A tyrosine projects from a surface loop of the BRCT domain of bovine PAX-interacting protein 1, near a helix bearing valine, phenylalanine and acidic side chains. This surface was the target of a 77-residue helical minibinder.

Target sequence: VPEEMFKEVKYYAVGDLDPQVIQLLKAGKAKEVSYNALASHIISEDGDNPEVGEAREVFDLPVVKPSWVILSVQCGALLPVNGFSP

Starting binder: SREPRQMAIAERALEIFFEQGYDGAERYILQVEDPKVRQALLDVNLAAYKMHKNGVSRARMREKNAKTAKAALDEAN

Predicted complex (target, then binder):
């Protein structure tokens, strides 16, 4: 994992994330936040969860599948969020 | 404790936001001495700005601002 590749990422997880995804975020220096309004990115497999709807509609936050984390690491850089929307 | 006072600052910052906009609330928040608390309140102010841009009503903004402030201040303390 490129050092600090996620240093600007403040993520809010919706649902349980695969431990691998959490470890990649941590290795890249992402910060977990306790409320969606504080996040830069919402990470959710489920696009229908009410917390996802709130993040999109109230706070206009990008919502991405956990695969965004995995593939960004594989590419060595943050991928655009479009294409990962659940 | 300090948290009720910090929450009152967050509430006041939102009312200043309604009166003077994002920049007015920011100026008020920058007076906070504790850098962790100050940053938490700046984050709350950014969330308020996003809600305003999305056309969220003032009543709903007050409700969400309180939740956002609680979360941000808990993380700062």
């Amino acid at each position: 994992v490129p050092e600090e590749m996620f240093k600007e990422v403040k993520y809010y997880a919706v649902g349980d994330l695969d431990p691998q995804v959490i470890q990649l975020l941590k290795a890249g220096k992402a910060k977990e936040v306790s409320y969606n309004a504080l996040a830069s990115h919402i990470i959710s497999e489920d696009g229908d969860n009410p917390e996802v709807g709130e993040a999109r509609e109230v706070f206009d936050l990008p919502v991405v599948k956990p695969s965004w984390v995995i593939l960004s690491v594989q590419c060595g850089a943050l991928l655009p969020v479009n294409g990962f929307s659940p | 404790s300090r948290e009720p006072r910090q929450m009152a600052i967050a509430e006041r910052a939102l009312e200043i936001f309604f009166e003077q906009g994002y920049d007015g609330a920011e100026r008020y928040i920058l007076q906070v001495e504790d850098p962790k608390v100050r940053q938490a309140l700046l984050d709350v102010n950014l969330a308020a700005y996003k809600m305003h841009k999305n056309g969220v009503s003032r009543a709903r903004m007050r409700e969400k601002n309180a939740k956002t402030a609680k979360a941000a201040l808990d993380e700062a303390n």

All structures and outcomes described here were computed, and none was measured. Each candidate was made from, and compared with, the template, meaning the best design up to that point.

With tryptophan in place of the binder's Met51, the first candidate was predicted to bind far worse. The methionine, in helix 3, had rested against Val58 and Phe59 of the target, and the variant could not be placed with confidence. A rigid indole was probably too bulky for a space that suited a flexible chain.

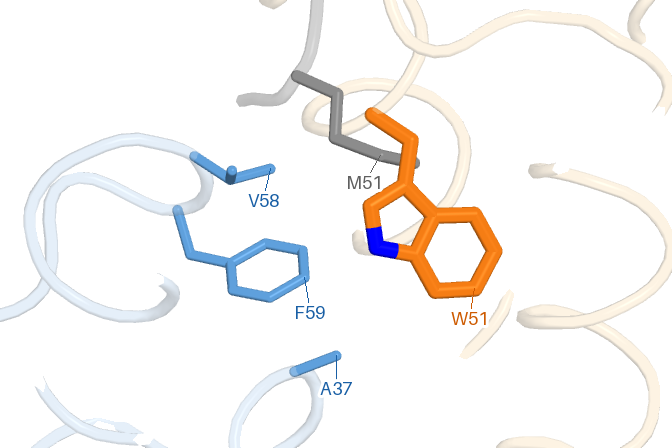
Tryptophan in place of Met51 beside target Ala37, Val58 and Phe59, with the old side chain gray, the new one orange and the target's residues blue. These views use one predicted model apiece and draw its polar contacts as dashes; only those that persist from model to model count as bonds in the text.

Glutamine in place of Lys64, in binder helix 4, was expected to hurt binding. The lysine had formed a salt bridge with target Glu54, which a neutral amide cannot reproduce. No reliable complex emerged, suggesting that glutamine offered little in exchange.

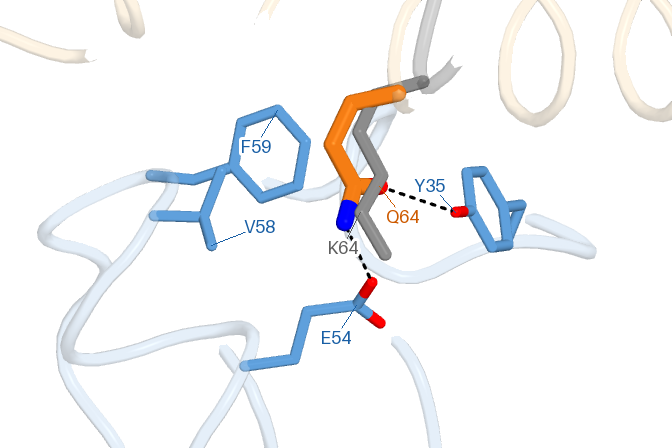
Glutamine in place of Lys64, near target Tyr35, Glu54, Val58 and Phe59.

Threonine in place of Val56, phenylalanine in place of Ala72 and leucine in place of Glu75 were together predicted to impair binding severely. In the template, the loop residue Val56 touched target Val58, while in helix 4 Ala72 met target Leu38 and Glu75 hydrogen-bonded to target Ser34. Added polarity, added bulk or lost hydrogen bonding could each have contributed, but the variant's position was too uncertain to tell.

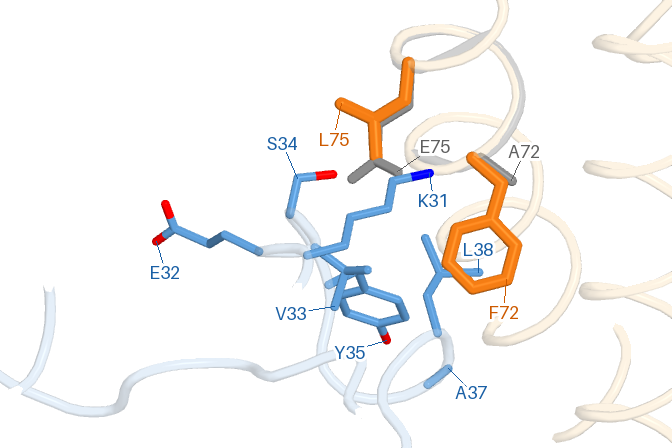
Leucine in place of Glu75 and phenylalanine in place of Ala72, superimposed on the template's pose near target Ser34, Tyr35 and Leu38.

Leucine in place of Lys67 was predicted to be neutral, and the template was left as it was. Both side chains lay against target Tyr35 from helix 4, which suggests that the ring made use of the lysine's hydrocarbon stem more than its charge.

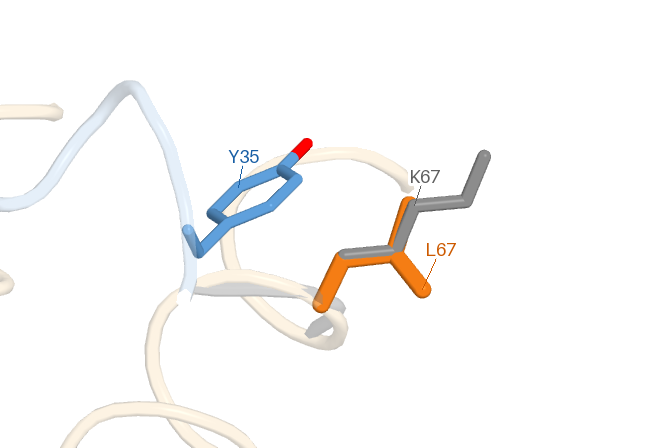
Leucine in place of Lys67, beside target Tyr35.

For lysine in place of Thr68, arginine in place of Ala71 and proline in place of Glu75, the predicted effect was strongly negative. Thr68 and Ala71 had both sat against target Tyr35, with Thr68 also reaching target Ala37. The variant had no well-defined placement. Long, charged chains may have crowded this close approach, and proline could not supply the glutamate's hydrogen bonds.

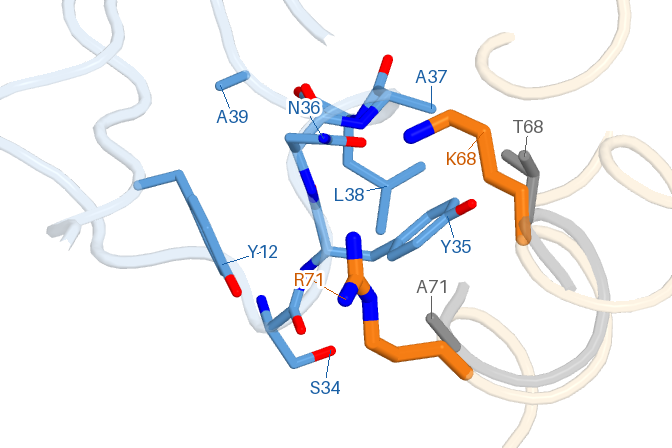
Lysine in place of Thr68 and arginine in place of Ala71, overlaid on the template's pose by target Tyr35, Ala37 and Leu38.

A candidate with valine in place of Lys50 and phenylalanine in place of Lys67 was predicted to bind much worse. Lys50, in helix 3, had only grazed target Val58, Phe59 and Leu61, whereas Lys67 had leaned on target Tyr35. Without a dependable model of the new complex, these contacts did not explain so large a loss.

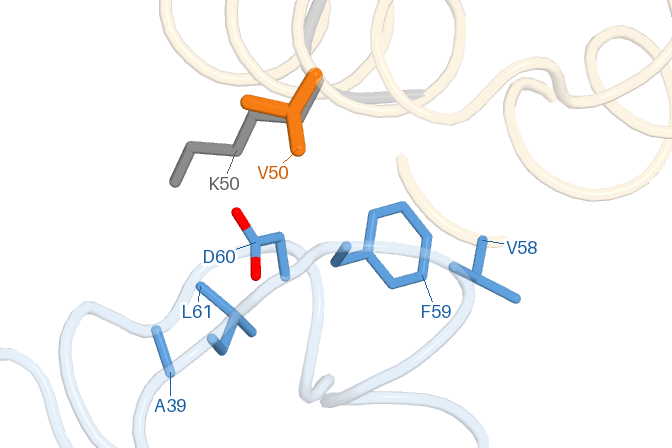
Valine in place of Lys50, set on the template's pose near target Val58, Phe59 and Leu61.

Lysine in place of Asn54, combined with leucine in place of Lys64, was predicted to improve binding. Position 54, in helix 3, gave up a hydrogen bond to the backbone of target Val58 and settled against target Glu57 and Asp60, acidic neighbors suited to a positive charge. Position 64 exchanged its salt bridge for nonpolar contact with target Phe59, perhaps the compensation that glutamine had lacked. Neither substitution was tested alone, and both passed into the new template.

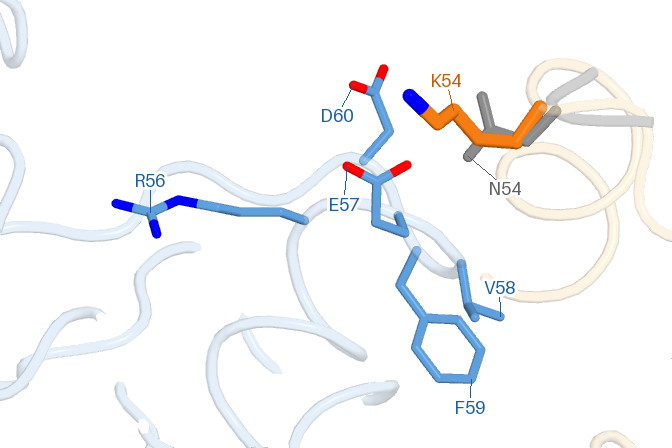
Lysine in place of Asn54, near target Glu57, Val58 and Asp60.

Leucine in place of Lys50, arginine in place of Lys54 and methionine in place of Ala72 were jointly predicted to be highly deleterious. In this template Lys50 lay against target Phe59, Lys54 against Glu57 and Asp60, and Ala72 against Leu38. Methionine may have overfilled the alanine's space, but no trustworthy pose was available to separate the effects.

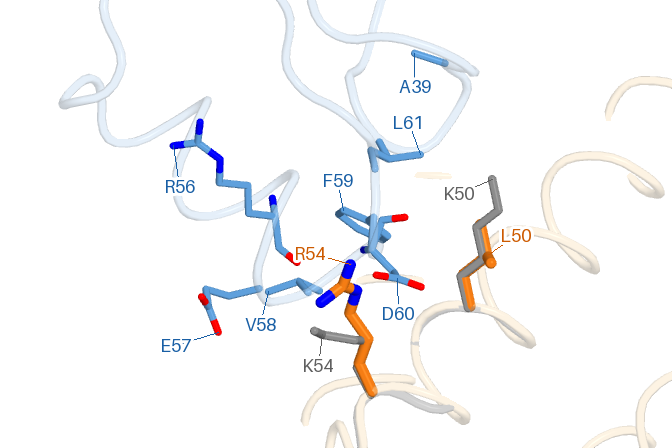
Arginine in place of Lys54 and leucine in place of Lys50, superimposed on the template's pose by target Glu57, Phe59 and Asp60.

With asparagine in place of Ala71, the design was predicted to bind worse. Either residue touched target Tyr35, so no lost contact accounted for the decline. A small methyl group plausibly suits the aromatic ring better than an amide, which must shed water to lie there.

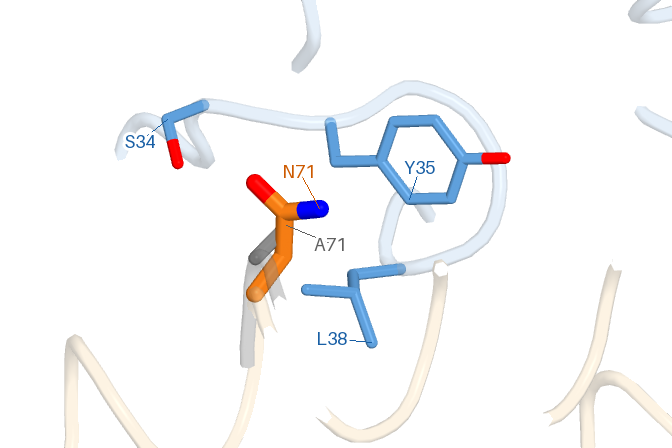
Asparagine in place of Ala71, with target Ser34, Tyr35 and Leu38.

Proline in place of Arg60 and arginine in place of Glu75 were expected to hurt binding greatly. Arg60 had merely brushed target Glu54, while Glu75 had been hydrogen-bonded to target Ser34. The variant's placement was uncertain. Proline may have disturbed helix 4, and arginine cannot accept hydrogen bonds as a carboxylate does.

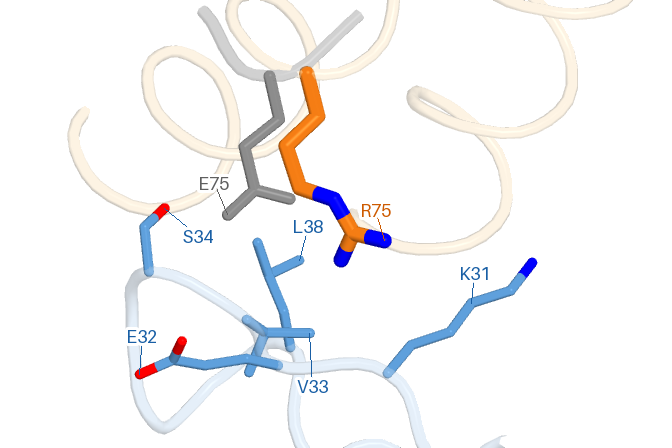
Arginine in place of Glu75, near target Lys31, Glu32, Val33 and Ser34.

Arginine in place of Lys53 was predicted to be beneficial. The lysine, in helix 3, had made no lasting contact with the target, whereas arginine formed a salt bridge with target Asp60, and the binder's neighboring Lys54 gained one with target Glu57. Since the charge was unchanged, the reach and broad hydrogen-bonding edge of the guanidinium group probably mattered. This candidate became the template.

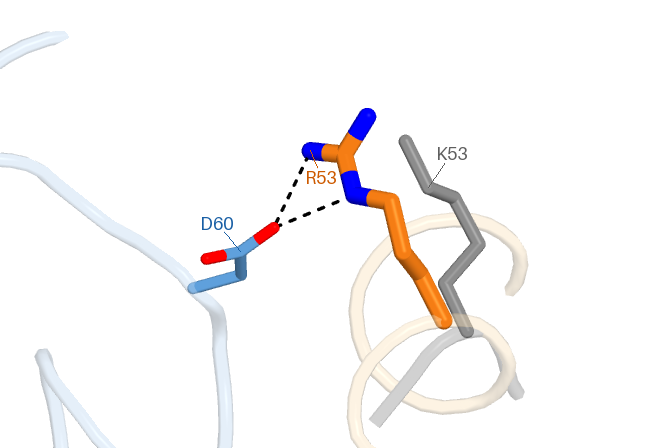
Arginine in place of Lys53, beside target Asp60.

The predicted effect of glutamine in place of Lys54 and arginine in place of Glu75 was negative. Glutamine hydrogen-bonded to the backbone of target Glu57 and touched Val58 and Asp60, but gave up the salt bridge. Arg75 lost the bonds to target Ser34 and only skimmed Lys31 to Val33. Elsewhere, binder Lys50 replaced Leu64 against target Phe59. The new contacts apparently did not repay those lost.

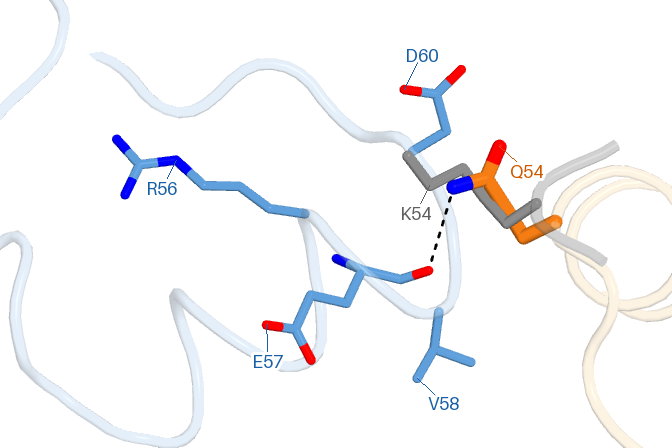
Glutamine in place of Lys54, near target Glu57, Val58 and Asp60.

A candidate with phenylalanine in place of Tyr22 and arginine in place of both Lys50 and Lys54 was predicted to bind better. Where Lys50 had made only glancing contacts, Arg50 hydrogen-bonded to the backbone of target Ala39 and lay against Leu61. Arg54 kept the lysine's contacts and added a hydrogen bond to the backbone of target Glu57. Position 22, in helix 2, had no persistent contact before or after, so the arginines are the likelier cause, though no substitution was isolated. All three were carried into the template.

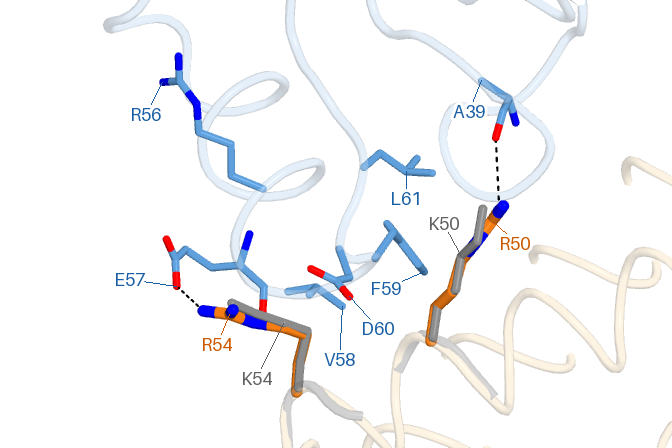
Arginine in place of Lys54 and of Lys50, with target Ala39, Glu57, Asp60 and Leu61.

Glutamate in place of Asp43 and proline in place of Arg54 were predicted to impair binding sharply. Either acid at position 43, in helix 3, paired with target Lys10, but proline retained none of the arginine's contacts. Binder Met51 and Val56 also parted from target Val58, perhaps because proline distorted the helix. A new salt bridge from binder Arg60 to target Glu54 evidently did not compensate.

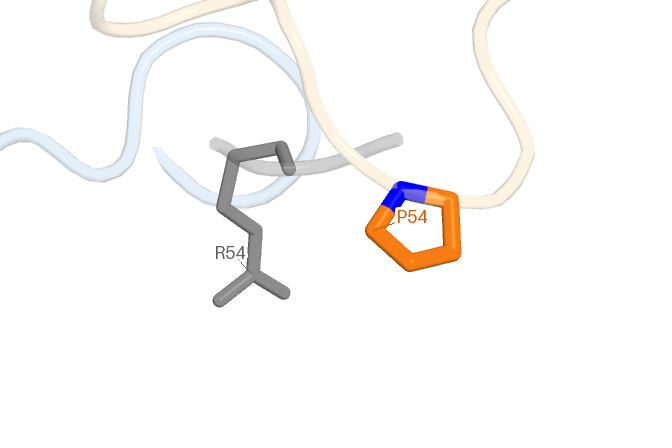
Proline in place of Arg54, with the old binder laid onto the new pose and no target residue near enough to be drawn.

Phenylalanine in place of Met51 was predicted to be strongly deleterious. The ring still met target Val58 and Phe59 and also reached Ala37, but binder Val56, Leu64 and Thr68 lost their respective contacts with those same residues. The rigid ring seems to have propped the surfaces apart, consistent with the earlier result for tryptophan.

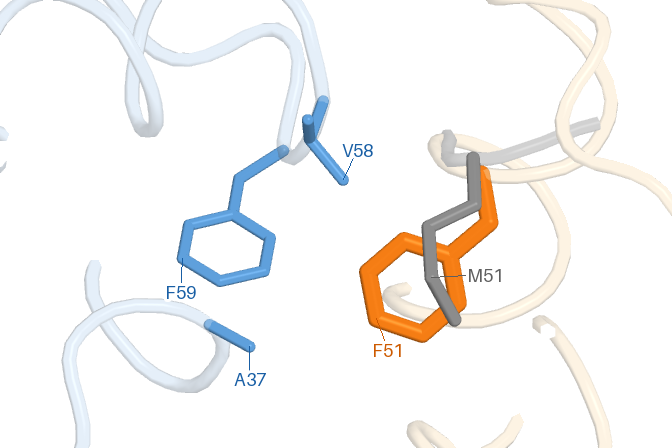
Phenylalanine in place of Met51, beside target Ala37, Val58 and Phe59.

Tryptophan in place of Glu75 was expected to hurt binding. The glutamate had hydrogen-bonded to both the backbone and the side chain of target Ser34, whereas the indole scarcely reached target Lys31. This single substitution suggests that the serine's polar groups call for an acceptor, for which bulk is no substitute.

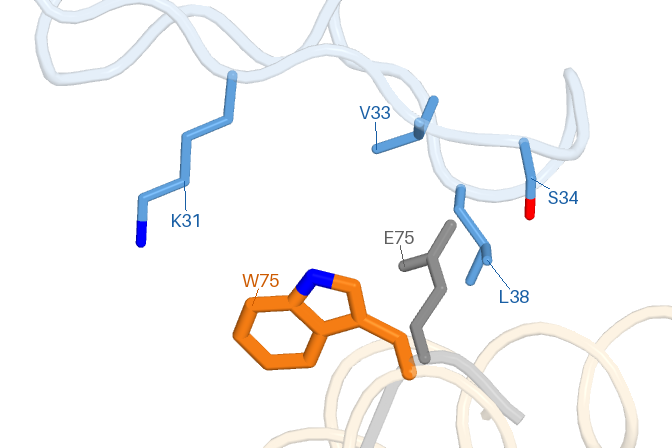
Tryptophan in place of Glu75, near target Lys31, Val33, Ser34 and Leu38.

With lysine in place of Arg53, leucine in place of Val56 and valine in place of Leu64, the design was predicted to bind far worse. The replaced residues had engaged target Asp60, Val58 and Phe59, respectively, and no convincing complex remained. Lysine undid an earlier predicted gain, while leucine may have been too large at position 56 and valine too short at position 64.

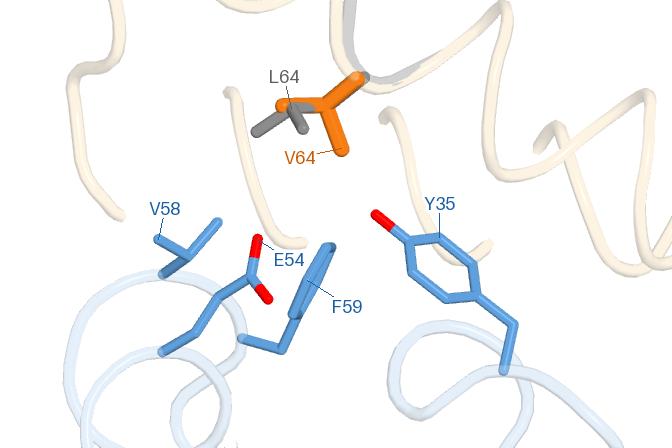
Valine in place of Leu64, with target Tyr35, Glu54, Val58 and Phe59.

Tryptophan in place of both Ala47 and Arg54, with methionine in place of Glu75, had a markedly negative predicted effect. Ala47, in helix 3, had fitted against target Ala37, probably leaving little room for an indole. The other substitutions removed the polar partners of target Glu57 and Ser34. The variant could not be positioned reliably, and the share of each change remained unknown.

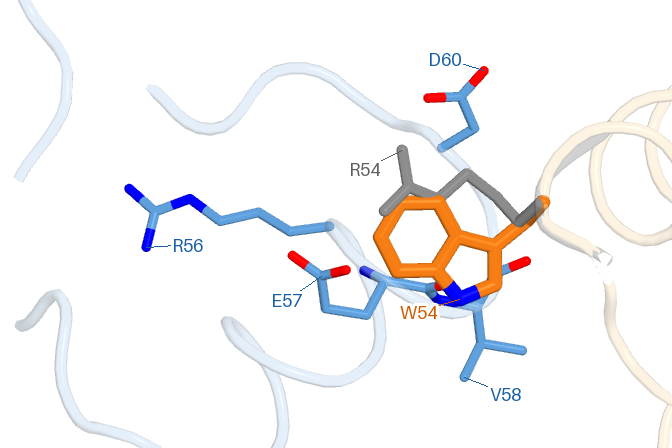
Tryptophan in place of Arg54, overlaid on the template's pose near target Glu57, Val58 and Asp60.

The best design overall differed from the start in carrying Phe22, Arg50, Arg53, Arg54 and Leu64. It was predicted to bind far better than the starting binder, and its interface was modelled with confidence.

Final binder: SREPRQMAIAERALEIFFEQGFDGAERYILQVEDPKVRQALLDVNLAAYRMHRRGVSRARMRELNAKTAKAALDEAN

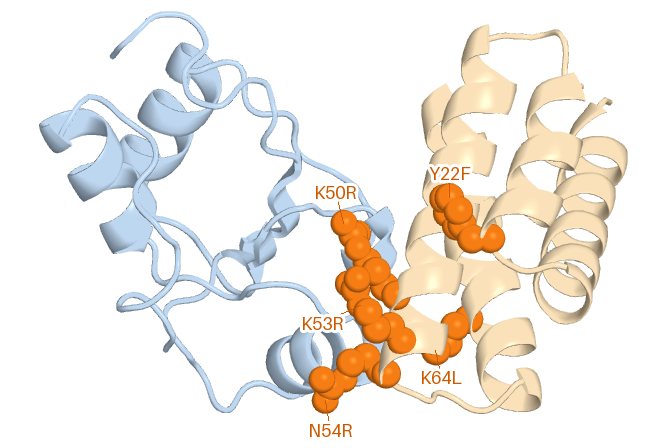
The whole final complex, with the target pale blue, the binder pale orange and the side chains that differ from the start as orange spheres.

The predictions favored a closely fitted nonpolar center, with binder Met51, Val56 and Leu64 covering target Val58 and Phe59. Beside it they favored small residues, binder Ala47, Thr68, Ala71 and Ala72, against the surface formed by target Tyr35, Ala37 and Leu38. Binder position 67 accepted either lysine or leucine against the tyrosine.

Around this center, the preferred contacts were polar. Arginines at binder positions 50, 53 and 54 engaged the target's Ala39 backbone, Asp60 and Glu57, respectively. An acid at binder position 43 paired with target Lys10, and glutamate at position 75 hydrogen-bonded to target Ser34. Single substitutions argued against aromatic rings at binder position 51, amides at 64 and 71, and tryptophan at 75. Less directly, since the changes came in combination, the predictions also disfavored proline in the interface helices and large side chains at positions 47, 68 and 72.